Side-chain changes in a minibinder for a Methylobacterium nucleotidyl transferase domain protein

The starting design is a 70-residue minibinder modelled against a polymerase nucleotidyl transferase domain-containing protein from Methylobacterium.

Target sequence: MTKPASVAELVPATGEYPALKTLLKRIEAVYAPEDVLLFGSRAKGTAGPDSDWDLLVVLPDDADERLLDPLLGYETQRGSGIYADVLCSFKSEFLADLGVANSRTRDIAGHAVRVFSR

Starting design: QRKYSKEELEKLAESMSPKRRRLFLKLLEIAGSVVYNSDGTLEISVPGEGEKTLSWEQLEAYLYKKEKKQ

Backbone model:
């Protein structure tokens, strides 16, 4: 795609992840996200029992930039029953980075599954 | 991005699985500074080696090589 309109067009929704239930509810309340993507070993199907849950929260572009702080991700996942790395990106920056060869975002989008959408 | 205090870095470590926490705490023993980026990469400065940006997989490999040097 040379001009994607939304994350939902690029990243499929697949499966259910019961272990994420509590954390996703908190993420919705804290971040008010447009999308949440699961990536890394859990999305690739290569996870062991001790693997982290890697999440990317896609924010509307008018969201407070303080939501990008990884410490907020720590506070949000604390006590949720799993170890999760809760990362954030503004939607426009996520979509722009998809156009960059070998970007981390392009790698994520190539394997991610969408676990929440508005 | 901002630099994090030791207390803040320890809070981040608590969110990690045991394996990642072990790697992260080893990193904190040798790095002069660590920045955790919003894309999940770590920007580190190690005295005598300059700055690096590493994924978790690259960090594991780096620390393994570091431990093998005497």
């Amino acid at each position: 795609m040379t001009k994607p309109a939304s994350v939902a067009e690029l990243v499929p929704a697949t499966g259910e992840y019961p272990a994420l239930k509590t954390l996703l509810k908190r993420i919705e309340a804290v971040y008010a996200p447009e999308d949440v993507l699961l990536f890394g070993s859990r999305a690739k199907g290569t996870a062991g029992p001790d693997s982290d849950w890697d999440l990317l929260v896609v924010l509307p572009d008018d969201a407070d930039e303080r939501l990008l702080d990884p410490l907020l991700g720590y506070e949000t996942q604390r006590g949720s029953g799993i170890y999760a790395d809760v990362l954030c990106s503004f939607k426009s920056e996520f979509l722009a980075d998809l156009g960059v060869a070998n970007s981390r975002t392009r790698d994520i989008a190539g394997h991610a599954v969408r676990v929440f959408s508005r | 991005q901002r630099k994090y205090s030791k207390e803040e870095l320890e809070k981040l470590a608590e969110s990690m699985s045991p394996k990642r926490r072990r790697l992260f705490l080893k990193l904190l023993e040798i790095a002069g500074s660590v920045v955790y980026n919003s894309d999940g990469t770590l920007e580190i400065s190690v005295p005598g080696e300059g700055e690096k940006t590493l994924s978790w997989e690259q960090l594991e490999a780096y620390l393994y090589k570091k431990e093998k040097k005497q």

The binder's first helix lies along a helical stretch of the target, with Glu8, Lys11, Leu12, Glu14 and Ser15 covering target Pro70, Leu71, Tyr74 and Gln77. Nearby, binder Tyr4 rests on Pro70 and Leu71, and Arg2 pairs with target Asp69. Binder Ser17 and Pro18 meet target Tyr83, while Arg20 forms salt bridges with target Asp52, Asp54 and Asp85. Binder Tyr36 also reaches Asp85, and Asp39 touches target Arg104.

All structures and outcomes here are computed from models of the interface, and none is measured. Each mutant is compared with the baseline, meaning the best design up to that point.

If binder Ser17 is changed to Ala, affinity for the target is predicted to increase. This loop serine hydrogen bonds to target Asp52 through both side chain and backbone. Alanine gives up the side-chain bond but keeps the backbone one, stays against target Tyr83 and now packs on Asp52. The hydroxyl seems dispensable where a methyl group can fit closely. Ala17 enters the baseline.

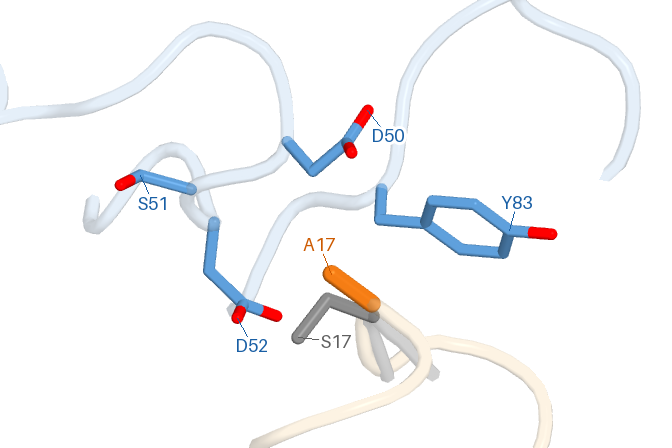
Binder Ser17 to Ala near target Asp52 and Tyr83, with the old side chain gray, the new one orange and target residues blue. These views use one predicted model apiece and draw its polar contacts as dashes; some don't hold up in repeat predictions, and the text doesn't count them.

The Asp39 to Leu mutant is predicted to bind more strongly than the baseline. Both loop residues pack on target Arg104 and hydrogen bond to it through the backbone, but leucine also contacts target Asp97. It probably helps by adding nonpolar surface and removing a negative charge near that aspartate. Binder Tyr36 loses a contact with target Pro70, and Leu39 is carried forward.

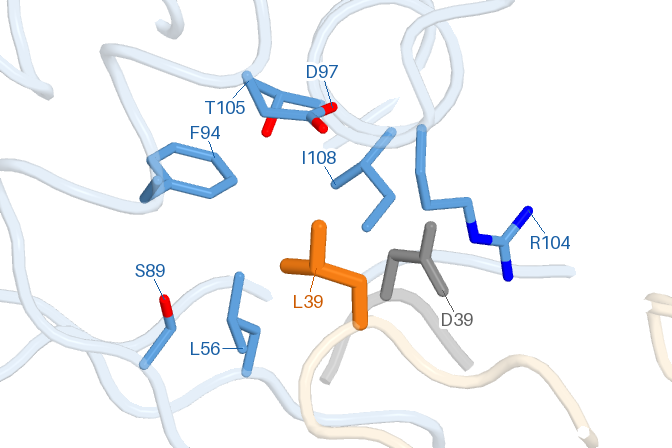
Binder Asp39 to Leu among target Leu56, Phe94, Asp97 and Arg104.

With Tyr4 to Met, Ala17 to Arg and Arg20 to Phe applied together, modelled binding is greatly reduced. The binder cannot be placed reliably, so the new contacts are unknown. Phenylalanine cannot replace the salt bridges of Arg20, and arginine may be too large at position 17, but the effects cannot be separated. The baseline stands.

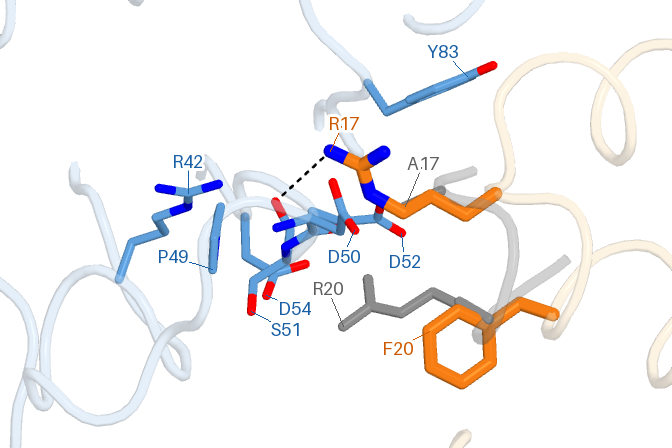
Binder Ala17 to Arg and Arg20 to Phe near target Asp52, Asp54 and Tyr83.

Once Glu57 is changed to Leu, binding is expected to decrease relative to the baseline. The glutamate, in the binder's third helix, only grazes target Lys44, and leucine makes no lasting contact, although binder Tyr36 regains target Pro70. A weak attraction to the lysine may be lost, but the contacts explain little. Glu57 stays.

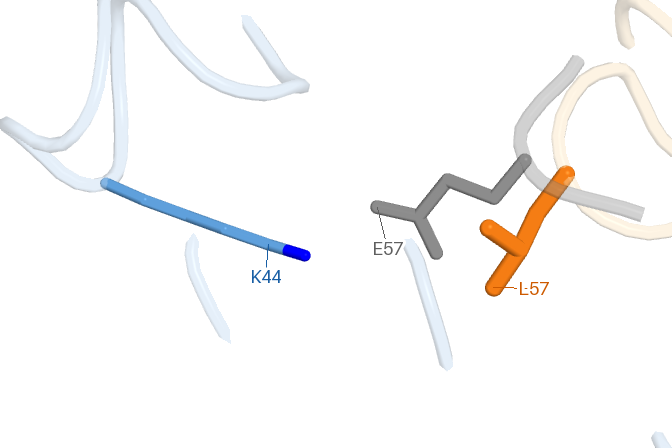
Binder Glu57 to Leu beside target Lys44.

If Ala17 is changed to Tyr, predicted affinity drops sharply. Tyrosine keeps the contacts with target Asp52 and Tyr83 and extends to Asp50 and Ser51, while binder Ser15 loses a backbone hydrogen bond with target Ala84. The ring touches more of the target, yet may crowd this loop and disturb the fit. Alanine is retained.

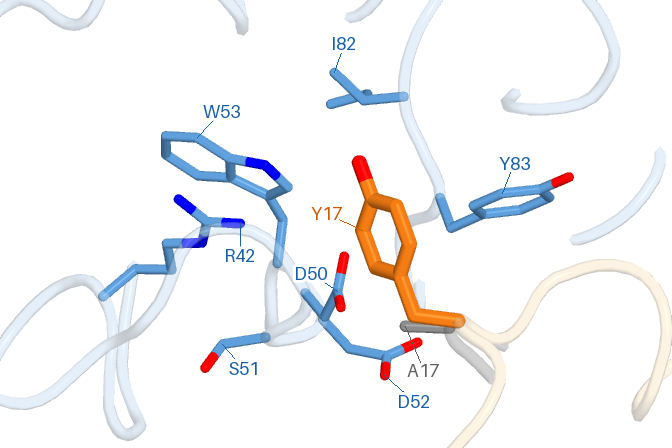
Binder Ala17 to Tyr near target Asp50, Ser51, Asp52 and Tyr83.

The mutant combining Glu8 to Asp with Tyr36 to Lys is a stronger binder in the model. Position 8 packs on target Leu71 as before. On the binder's first strand, Tyr36 hydrogen bonds to target Asp85 and packs on it and Leu87, whereas lysine forms a salt bridge with Asp85. Binder Leu39 gains target Leu56, while Leu12 loses Pro70 and Ser15 loses its bond to Ala84. The new charge pair is a plausible source of the gain, though neither change is tested alone. Both join the baseline.

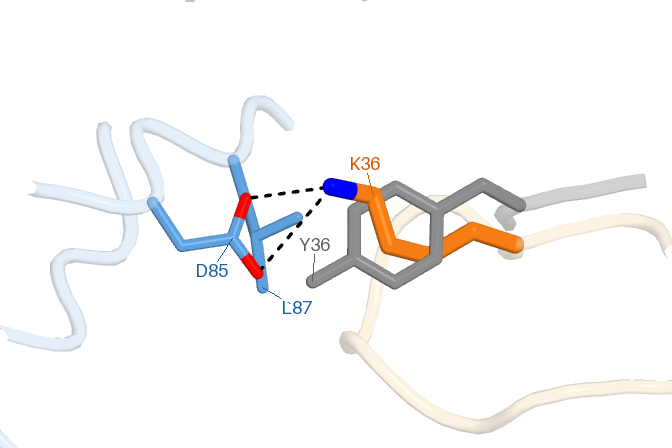
Binder Tyr36 to Lys beside target Asp85 and Leu87.

With Leu28 to Ile, Glu43 to Thr and Lys66 to Arg applied, binding is predicted to be enhanced. These positions, in the second helix, second strand and third helix, have no persistent target contact before or after. Binder Leu12 regains target Pro70 as Tyr4 loses it. The contacts offer no clear explanation and single out no change. All three are kept.

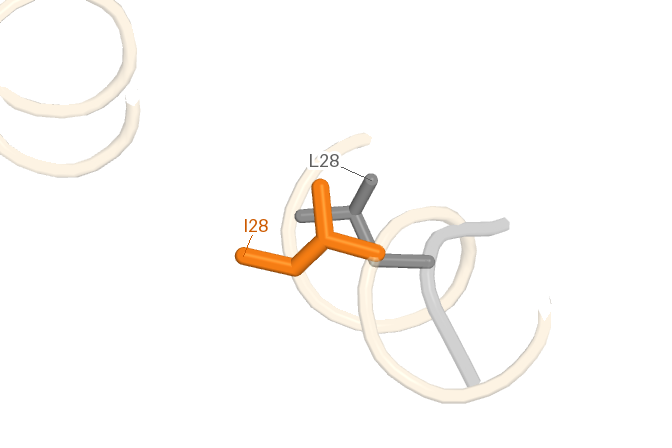
Binder Leu28 to Ile, with no target residue close enough to draw.

Once Ala17 to Ser is combined with Arg20 to Glu, binding is expected to fall far below the baseline. No dependable binding position emerges. Since the starting design accommodates Ser17, the likelier cause is Glu20, which would put a negative charge where arginine pairs with target Asp52, Asp54 and Asp85. Neither change is kept.

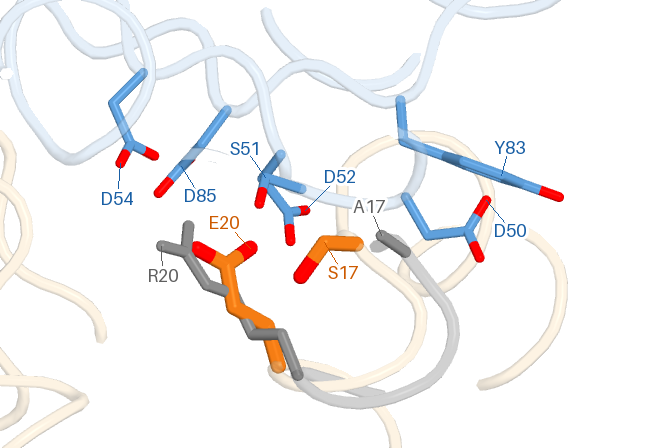
Binder Ala17 to Ser and Arg20 to Glu, laid onto the earlier design's pose near target Asp52, Asp54, Tyr83 and Asp85.

If Arg2 to Lys accompanies Ala17 to Ser and Arg20 to Glu, predicted affinity decreases steeply. The binder's placement is again uncertain. Lysine could in principle preserve the salt bridge from Arg2 to target Asp69, but the other changes already upset the complex without it, so its own effect is unknown. The baseline is unchanged.

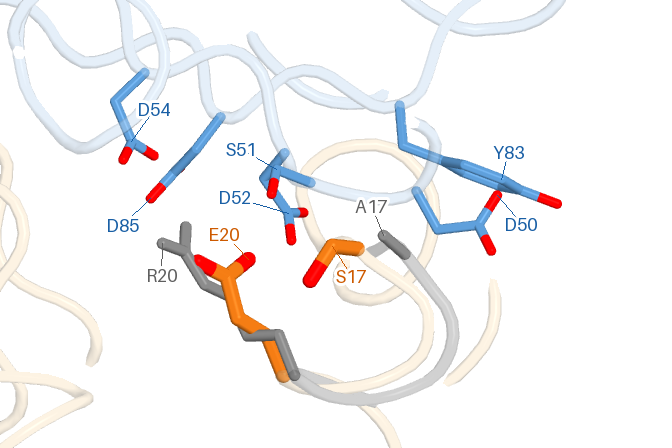
Binder Ala17 to Ser and Arg20 to Glu in this mutant, overlaid on the earlier design's pose beside target Asp52, Asp54 and Asp85.

The Leu12 to Arg mutant is predicted to be a much weaker binder. Leucine, in the first helix, covers target Pro70 and Leu71, while arginine leaves them for Tyr74. Binder Tyr4 picks up Pro70 and Ser15 shifts from target Gln77 to Tyr74, but Asp8 loses Leu71 and Arg20 loses its salt bridge with Asp85. A long, charged side chain appears to suit this hydrophobic patch poorly. Leu12 stays.

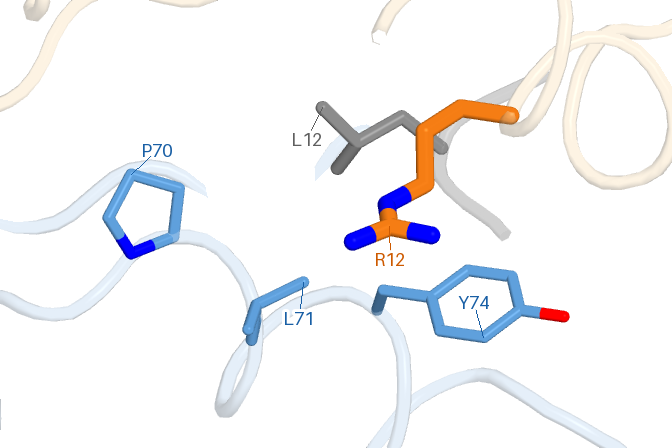
Binder Leu12 to Arg near target Pro70, Leu71 and Tyr74.

With Gly40 to Phe applied, modelled binding is severely reduced. The glycine, in the second strand, lightly touches target Leu87 and Arg104, and the mutant has no reliable docked position. The ring may lack room, or the backbone may need glycine's flexibility. Gly40 is retained.

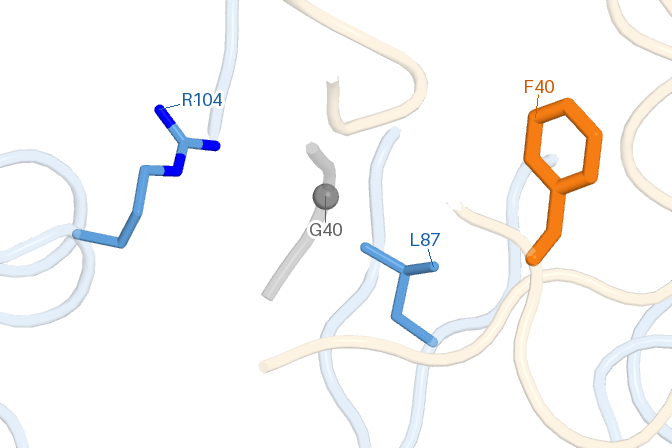
Binder Gly40 to Phe, laid onto the earlier design's pose beside target Leu87 and Arg104.

Once Lys68 is changed to Gln, binding is expected to stay about level with the baseline. Neither residue makes a stable target contact from this position in the third helix, which probably explains why the charge matters little. The baseline keeps lysine.

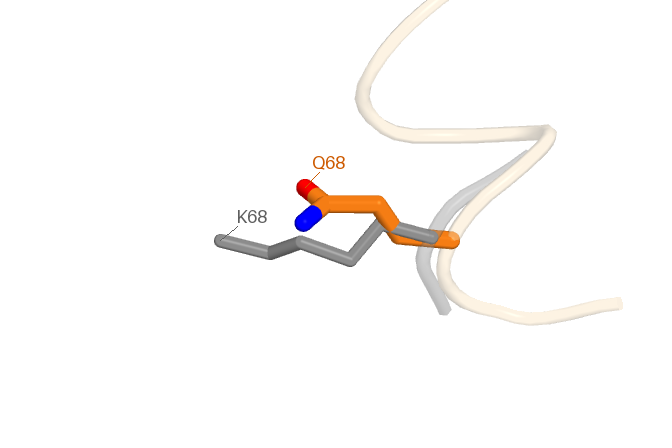
Binder Lys68 to Gln, with no target residue within drawing range.

If Ala17 is changed to Tyr in the present baseline, predicted affinity again falls sharply. The ring spreads over target Asp50, Ser51, Asp52 and Tyr83, the backbone bond to Asp52 persists, and binder Tyr4 gains target Pro70. No Ala84 bond is lost this time, so bulk at position 17 is the more consistent explanation. Ala17 remains.

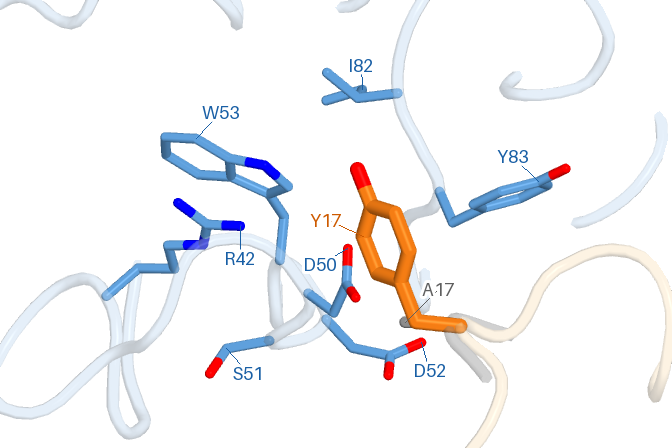
Binder Ala17 to Tyr in the later baseline, near target Asp50, Ser51, Asp52 and Tyr83.

The Tyr4 to Leu mutant is computed to bind more strongly than the baseline. Both side chains merely brush target Pro70 from the N-terminal loop, and binder Ala17 loses its packing on target Asp52. These contacts do not account for the gain. Leu4 is carried forward.

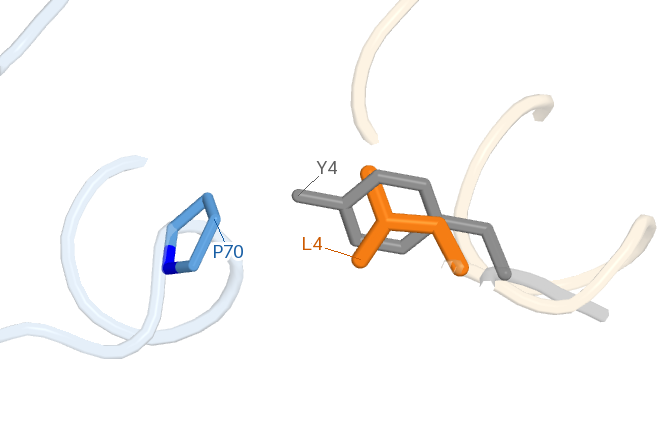
Binder Tyr4 to Leu beside target Pro70.

With Leu12 to Arg applied to this baseline, binding is predicted to be greatly reduced. Arginine gives up target Pro70 and Leu71 and finds no steady replacement. Binder Arg2, Asp8 and Lys11 also lose target Asp69, Leu71 and Tyr74, respectively. Both arginine mutants suggest that leucine seats the first helix and supports its neighbours' contacts, and it is retained.

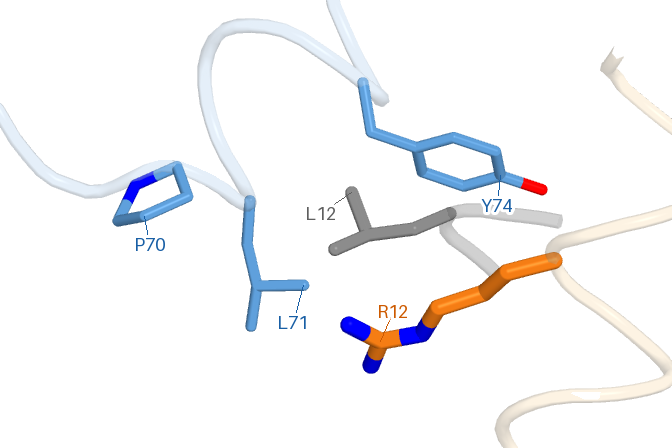
Binder Leu12 to Arg in the later baseline, beside target Pro70, Leu71 and Tyr74.

Once Arg20 to Asp is combined with Ser55 to Ala, binding is expected to decrease greatly. The salt bridges from position 20 disappear, and the new aspartate sits close to the like charge of target Asp52. Alanine at loop position 55 loses only a faint contact with target Arg104. The charge reversal is the probable cause, although it is not isolated. Neither change is adopted.

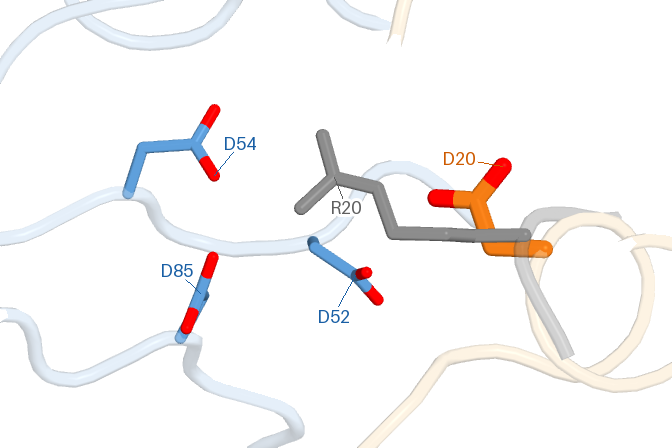
Binder Arg20 to Asp facing target Asp52, Asp54 and Asp85.

If Lys36 is changed to Arg, affinity is predicted to decrease. Arginine preserves the salt bridge with target Asp85 but lacks the packing on target Pro70 that lysine makes in this baseline. Charge alone seems insufficient, and the broader guanidinium group may fit less well. Lys36 stays.

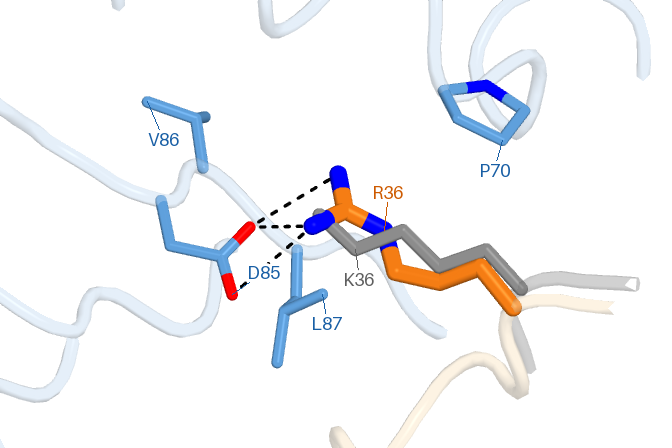
Binder Lys36 to Arg near target Pro70, Asp85 and Leu87.

The best design overall carries Tyr4 to Leu, Glu8 to Asp, Ser17 to Ala, Leu28 to Ile, Tyr36 to Lys, Asp39 to Leu, Glu43 to Thr and Lys66 to Arg. It is predicted to bind far better than the starting design, with a confidently modelled interface.

Final design: QRKLSKEDLEKLAESMAPKRRRLFLKLIEIAGSVVKNSLGTLTISVPGEGEKTLSWEQLEAYLYKREKKQ

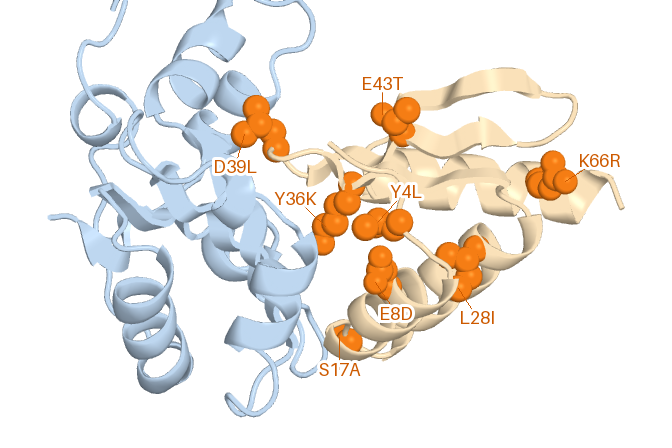
The whole final complex, with the target pale blue, the binder pale orange and side chains that differ from the start as orange spheres.

For this target, the predictions favor positive charge against the acidic group of Asp52, Asp54 and Asp85, supplied by binder Arg20 and by lysine in preference to arginine at position 36. They favor a hydrophobic Leu12 on target Pro70 and Leu71, a small Ala17 beside target Asp52 and Tyr83, and Leu39 against target Leu56, Asp97 and Arg104. Leucine is also preferred to tyrosine at binder position 4, for unclear reasons. Supporting contacts join binder Arg2 to target Asp69, Asp8 to Leu71, Lys11 and Glu14 to Tyr74, Ser15 to Gln77 and Ala84, and Thr41 to Arg104.

The predictions disfavor aromatic bulk at binder positions 17 and 40, arginine at 12 and, less strongly, leucine at 57. Acidic or aromatic replacements for Arg20 also appear best avoided, though each is examined only alongside other changes.